The surface this nanobody covers in the models is one face of a helix and the β-strand beside it, near the C-terminus of a DUF2922 domain-containing protein from Bacillaceae.

Target sequence: MPYHIKVYVIGREQPIYESIRDDGDVNKAAKSIDGALTENKIVSFGVMKEDEVLVRSENVTHVEITETSKS

Starting nanobody: QVQLQESGGGLVQPGGSLRLSCIASGRTSNINEMGWFRQVPGKERTFVSGISRSGRVKYYVNSVKGRFTISRDRAKNTVYLQMNSLKPEDTAVYYCAAAESYGRYDYWGQGTQVTVSS

Predicted structure:
């Protein structure tokens, strides 16, 4: 089941990272992201347009996950 | 255990807005996710939106994305659902829910009715 991840930071209306993933378990992704933002000063969200996206966790306003359904 | 108390439901016209609130009490230290589900009579309860413990990972189903915003105030153990641009299709009983494990909602509120009608 595919899901869309978007990462937002302070001062920008557009996401600085977005990707569509189909790795099966959106809940594992959510747990990993929430944990990383809580425990690390700098978080890598992966590669977008050939560049690794690194963000200071304090600058992340939220990470948005959208899927067809979660039941 | 964990008790959830919802408020903020009501009757609004299409295009209107409502803000739902859910206060969590009890043993909340083990809660990793809170969220909102909705149910239309005769149909199964469906997920609407969720938010992580830190408040920084937010989930939305496509049908509400851009119209609904979930947020939380950790100090008050409260989760909010701001519902804008409401449509008749949003009419349902909305339930607050809490999960100890991501994606497994173990605790439920009593529900609050949202009715969108012209």
């Amino acid at each position: 089941m595919p899901y869309h991840i978007k990462v937002y930071v302070i001062g920008r209306e557009q996401p600085i990272y977005e990707s569509i993933r189909d790795d099966g378990d959106v809940n594992k992704a959510a747990k990993s992201i929430d944990g990383a933002l809580t425990e690390n000063k700098i978080v890598s969200f992966g590669v977008m347009k050939e560049d690794e996206v690194l963000v200071r966790s304090e600058n992340v306003t939220h990470v948005e996950i959208t899927e067809t359904s979660k039941s | 255990q964990v008790q959830l108390q919802e408020s903020g439901g009501g009757l609004v016209q299409p295009g209107g807005s409502l803000r739902l609130s859910c206060i969590a009490s009890g043993r909340t230290s083990n809660i990793n996710e809170m969220g909102w589900f909705r149910q239309v009579p005769g149909k199964e309860r469906t997920f609407v939106s969720g938010i992580s413990r830190s408040g920084r990972v937010k989930y939305y189903v496509n049908s509400v994305k851009g119209r609904f915003t979930i947020s939380r105030d950790r100090a008050k153990n409260t989760v909010y659902l701001q519902m804008n641009s409401l449509k008749p299709e949003d009419t349902a009983v909305y339930y607050c829910a809490a999960a100890e494990s991501y994606g497994r909602y173990d605790y439920w509120g009593q529900g609050t009715q949202v009715t969108v009608s012209s």

On the target, the helical part of the site spans Val26 to Thr38, and the strand runs from Thr61 to Glu67. Numbering is sequential along each chain and follows no antibody scheme. All structures and binding effects here are computed rather than measured. Each candidate is made from, and compared with, the best design so far, called the parent sequence.

## Candidate 1: Tyr102Phe and Gly103Asp

Together, the CDR3 mutations Tyr102Phe and Gly103Asp are expected to weaken the complex. They remove a hydroxyl and replace a flexible glycine with an acid. Neither design can be placed reliably on the target, so contacts offer no explanation, and the two effects cannot be separated. Both mutations are dropped.

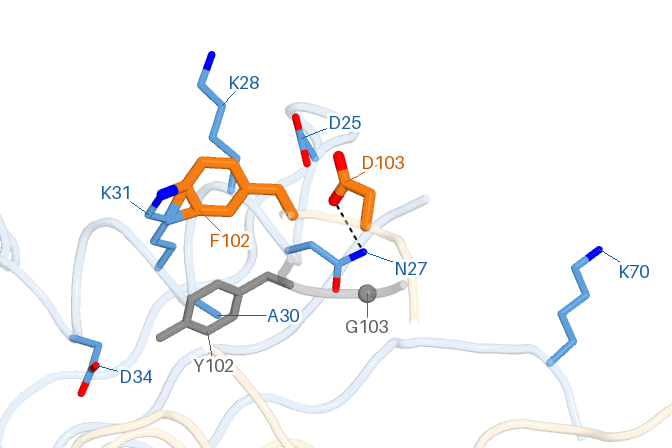
Tyr102Phe and Gly103Asp, with old side chains in gray, new ones in orange, and target residues including Asn27, Lys31 and Asp34 in blue. The close-ups each come from a single predicted structure, whose polar contacts are dashed; only those that persist from model to model count as bonds in the text.

## Candidate 2: Val57Arg

The Val57Arg variant is predicted to bind less tightly than the parent sequence. A compact hydrophobic residue in CDR2 becomes long and positively charged, but with no dependable pose before or after, the cause stays open. Val57 is retained.

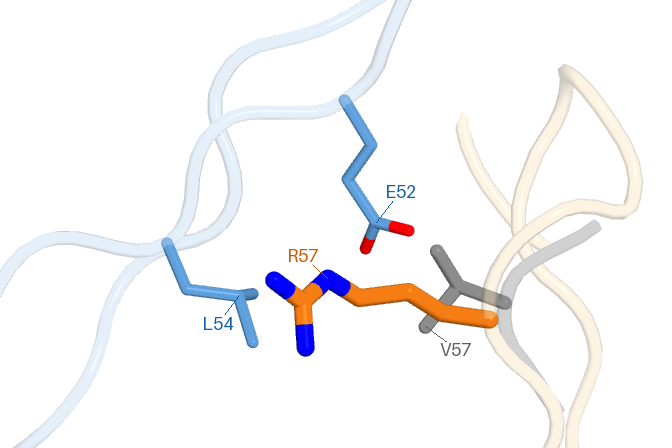
Val57Arg with target Glu52 and Leu54, the old binder superimposed on the new pose.

## Candidate 3: Lys58Asp

Lys58Asp alters the next CDR2 position, and the modelled grip on the target loosens. This reverses a charge, though both binding modes are too uncertain to tie the loss to any target residue. The parent sequence keeps its lysine.

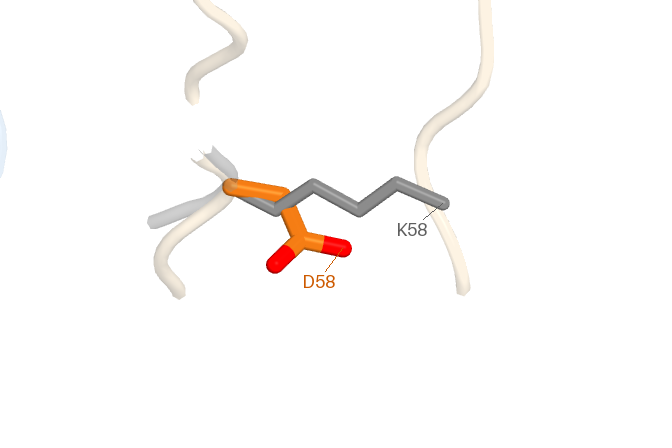
Lys58Asp, with the old binder superimposed on the new pose and no target residue near enough to draw.

## Candidate 4: Arg56Glu

Under Arg56Glu, another charge reversal in CDR2, the predicted affinity falls. Again there is no trustworthy pose from which to read contacts, and the starting nanobody remains the parent sequence.

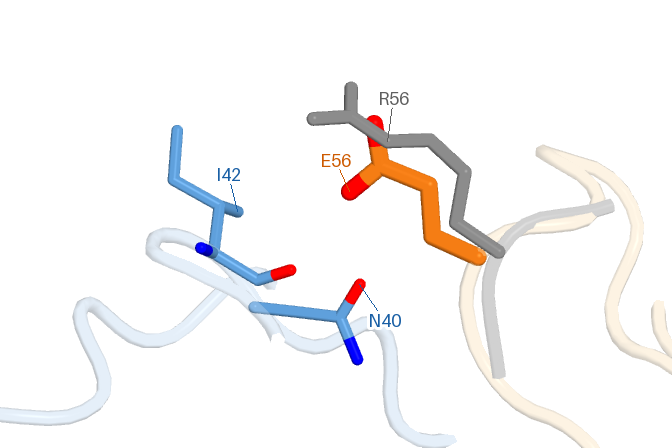
Arg56Glu with target Asn40 and Ile42, the old binder superimposed on the new pose.

## Candidate 5: Tyr102Asp

Tyr102Asp, in CDR3, is expected to strengthen the complex. The nanobody now takes up a pose definite enough to interpret, yet its Asp102 has no consistent partner on the target, so direct contacts do not explain the gain. The mutation is carried forward.

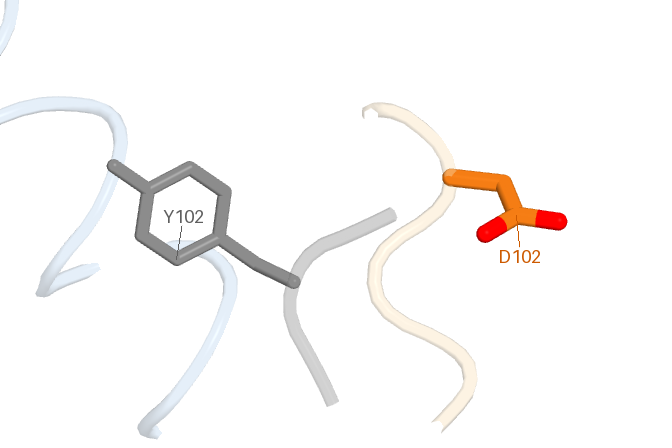
Tyr102Asp, with the old binder superimposed on the new pose and no target residue within drawing range.

## Candidate 6: Tyr59Met

The Tyr59Met variant is predicted to bind more tightly than the parent sequence. In CDR2, Tyr59 lies against target Val26, Ile65, Thr66 and Glu67, and hydrogen-bonds to that glutamate. Methionine gives up the bond and touches Val26, Ala30 and Ile65, a wholly nonpolar patch between helix and strand.

Meanwhile, binder Asn62 gains a contact with target Thr66 and a backbone-to-backbone hydrogen bond with target Glu67. A plausible reading is that the slimmer, flexible side chain fits the patch better and lets the nearby backbone settle against the strand. Met59 joins the parent sequence.

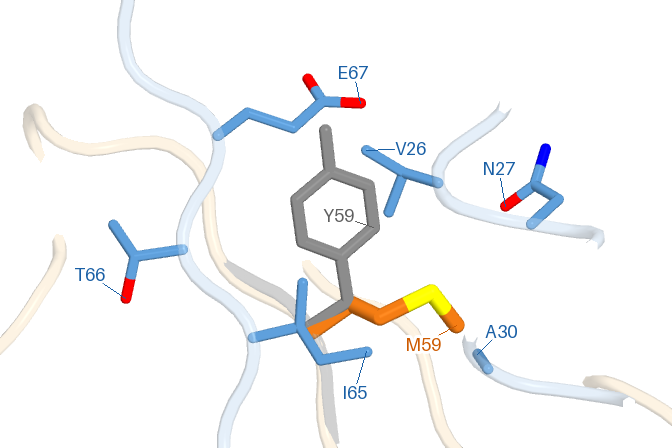
Tyr59Met among target Val26, Asn27, Ala30, Ile65, Thr66 and Glu67.

## Candidate 7: Ser101Arg

Ser101Arg changes CDR3, and the computed grip stays about as it was. Ser101 makes a backbone hydrogen bond to target Lys31, whereas arginine only grazes that lysine. The long cationic side chain appears to offer no net benefit, and serine stays.

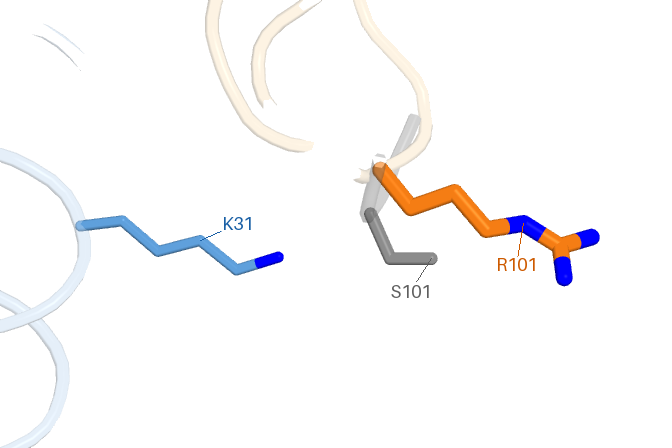
Ser101Arg beside target Lys31.

## Candidate 8: Arg56Leu

With Arg56Leu, the predicted affinity rises. Arg56 hydrogen-bonds to the backbone of target Leu37 and Ser57, rests against Leu37, and pairs its own backbone with target Val63. Leucine loses the side-chain hydrogen bonds but preserves the Leu37 contact and the pairing.

Nonpolar contact probably matters more here than those bonds, and leucine supplies it without the cost of stripping water from a charge. Leu56 is carried forward.

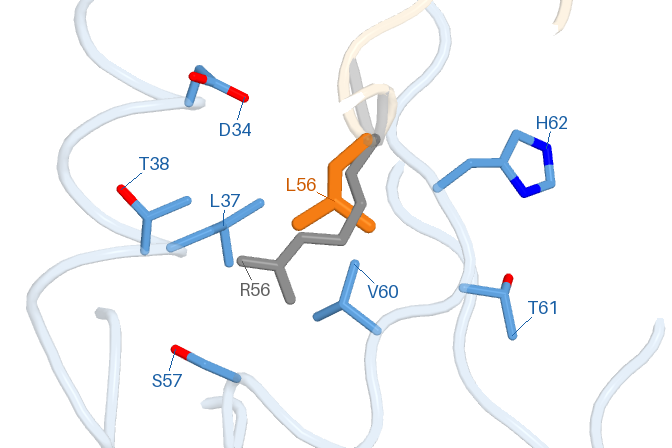
Arg56Leu with target residues including Asp34, Leu37, Thr38, Ser57 and Val60.

## Candidate 9: Leu56Glu

Leu56Glu is expected to weaken the complex greatly. Where leucine meets target Leu37 and pairs with Val63, the glutamate variant has no reliable pose at all. This agrees with candidate 4 and suggests that a carboxylate is costly beside this hydrophobic spot, while arginine, with its longer aliphatic stem, is a passable compromise. Leucine stays.

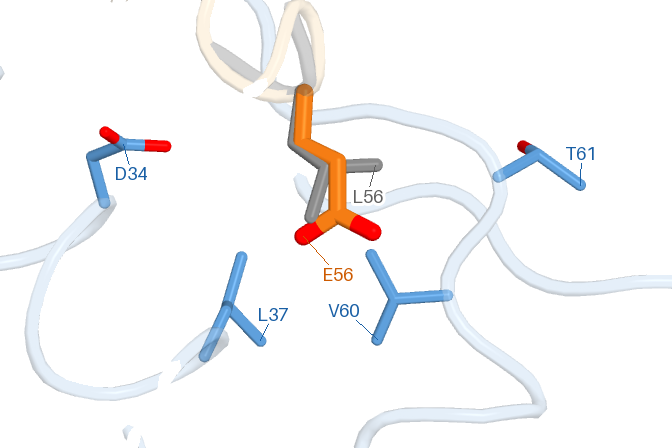
Leu56Glu with target Asp34, Leu37, Val60 and Thr61.

## Candidate 10: Met34Thr

The Met34Thr variant is predicted to bind less tightly than the parent sequence. Neither residue at this CDR1 position touches the target consistently, so contacts cannot account for the loss. The position usually points into a nanobody's core, which makes an indirect effect on loop support possible. Met34 is kept.

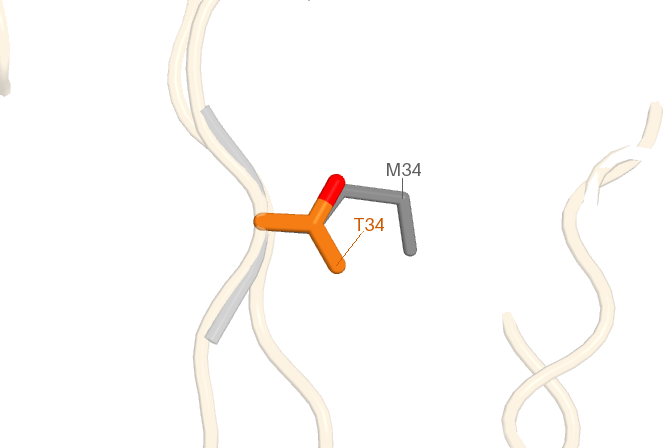
Met34Thr, with no target residue close enough to show.

## Candidate 11: Ser101Asn

Ser101Asn leaves the modelled grip essentially unchanged. Both residues make the backbone hydrogen bond to target Lys31. Taken with the arginine result, this suggests that the side chain at binder position 101 matters little. The parent sequence keeps serine.

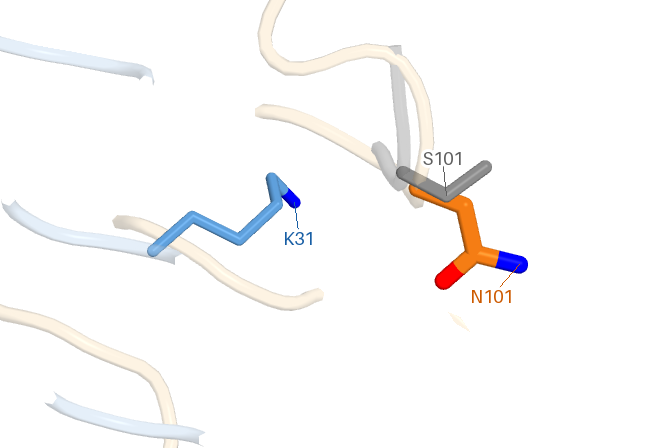
Ser101Asn beside target Lys31.

## Candidate 12: Ser54Leu

Under Ser54Leu, the predicted affinity drops sharply. In CDR2, Ser54 holds target Asp34 through both backbone and side-chain hydrogen bonds, and with leucine the nanobody can no longer be placed with confidence. Replacing a small hydroxyl donor with bulky hydrocarbon likely deprives the carboxylate of a partner and crowds it as well. The mutation is discarded.

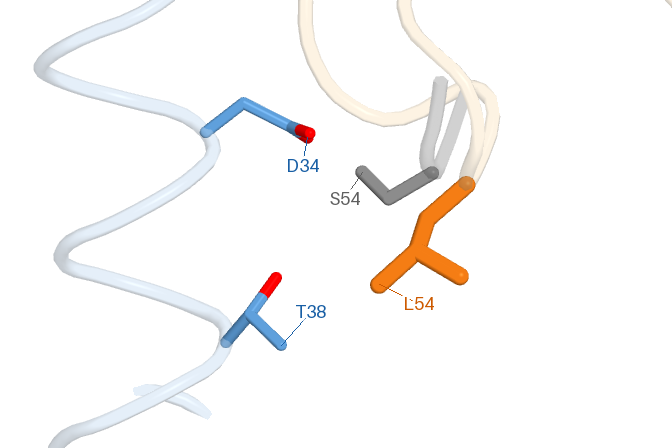
Ser54Leu with target Asp34 and Thr38.

## Candidate 13: Ser54Asp and Lys58Leu

Ser54Asp combined with Lys58Leu is expected to weaken the complex. Binder Asp54 keeps the backbone hydrogen bond to target Asp34 and touches Asp34 and Thr38, but it loses serine's side-chain bond and brings two negative charges together. Leu58, like lysine, contacts target His62 and pairs with the backbone of Val63 and Ile65. Elsewhere, binder Glu33 picks up a contact with target Asn27.

Charge repulsion is the likelier cause, although neither mutation is tested alone. Neither is kept.

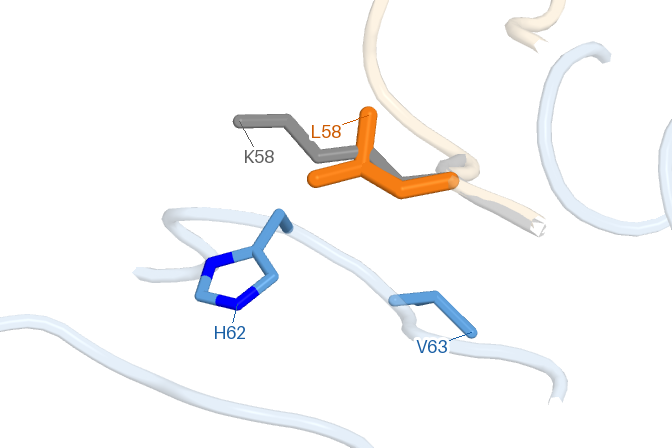
Lys58Leu with target His62 and Val63.

## Candidate 14: Lys58His and Asp102Phe

The variant carrying Lys58His and Asp102Phe is predicted to bind more tightly than the parent sequence. His58 preserves lysine's contact with target His62 and its backbone bonds to Val63 and Ile65. Asp102 only brushes target Lys31, whereas Phe102 spreads across Asn27, Ala30, Lys31 and Asp34 on the helix. Binder Ser101 loses its backbone bond to Lys31.

A ring covering successive helical turns is an attractive explanation, but the gain belongs to the pair, and both go forward. Phe102 also appears in candidate 1, though with Gly103Asp and a different parent sequence, so that loss says little about the ring itself.

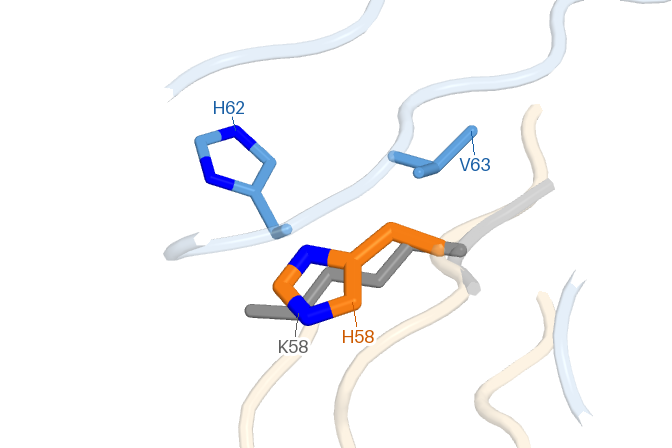
Lys58His with target His62 and Val63.

## Candidate 15: Phe102Leu

Phe102Leu alters CDR3 again, and the computed grip loosens. Leucine still reaches target Asn27 and Lys31 and adds Lys28, but lets go of Ala30 and Asp34. Hydrophobicity alone seems insufficient, and the broad phenyl ring may simply cover this face of the helix better. Phe102 stays.

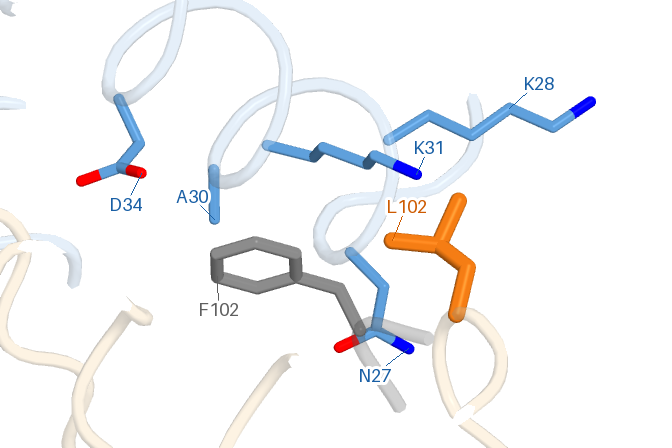
Phe102Leu with target Asn27, Lys28, Ala30, Lys31 and Asp34.

## Candidate 16: Ser52Tyr

With Ser52Tyr, the predicted affinity falls steeply. Ser52, in CDR2, sits against target Asp34 and hydrogen-bonds to it, while the tyrosine variant has no dependable pose. Tyrosine also carries a hydroxyl, but its ring is probably too large for a site so close to the helix. Serine is retained.

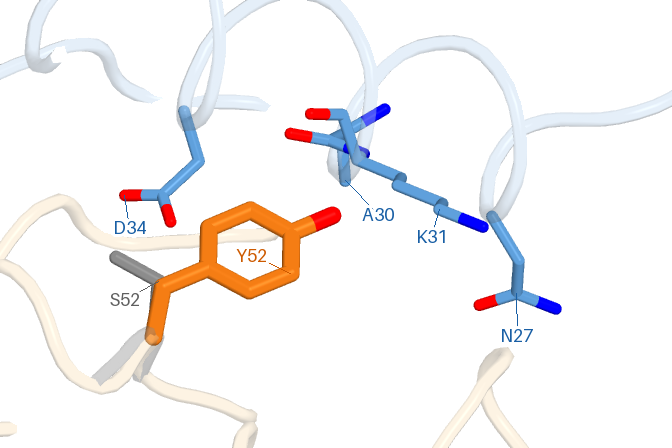
Ser52Tyr with target Asn27, Ala30, Lys31 and Asp34, the variant superimposed on the earlier design's pose.

## What this target wants from a binder

The best design overall is candidate 14, which differs from the start by Arg56Leu, Lys58His, Tyr59Met and Tyr102Phe. It is predicted to bind far better than the starting nanobody, with moderate confidence in the modelled interface.

Final sequence: QVQLQESGGGLVQPGGSLRLSCIASGRTSNINEMGWFRQVPGKERTFVSGISRSGLVHMYVNSVKGRFTISRDRAKNTVYLQMNSLKPEDTAVYYCAAAESFGRYDYWGQGTQVTVSS

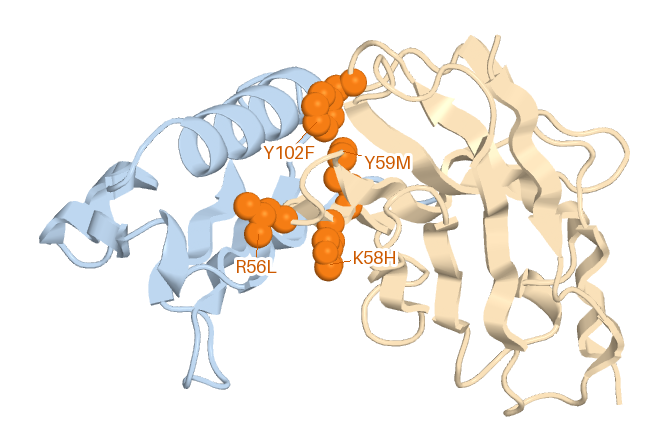
The whole final complex, with the target in pale blue, the binder in pale orange, and side chains that differ from the start as orange spheres.

The predictions favor an interface carried mainly by CDR2 and the adjoining framework. Binder Leu56, His58, Tyr60 and Asn62 pair their backbones with the target strand at Val63, Ile65 and Glu67. Position 58 keeps this pairing with lysine, leucine or histidine, so its side-chain preference is less clear.

Around that pairing, the models favor well-fitted nonpolar side chains: leucine at 56 against target Leu37, valine at 57 against Ala30, Ile33 and Ile65, methionine at 59 against Val26 and Ala30, and phenylalanine at 102 across the helix. Target Asp34 is best served by small hydrogen-bond donors, the serines at binder positions 52 and 54.

The predictions argue against bulky residues at 52 or 54, acids at 56 or 58 and probably 54, arginine at 57, and trading the binder's Met34 for threonine. Overall, they favor a binder that pairs with the strand, covers the neighbouring nonpolar surface and keeps small polar side chains next to target Asp34.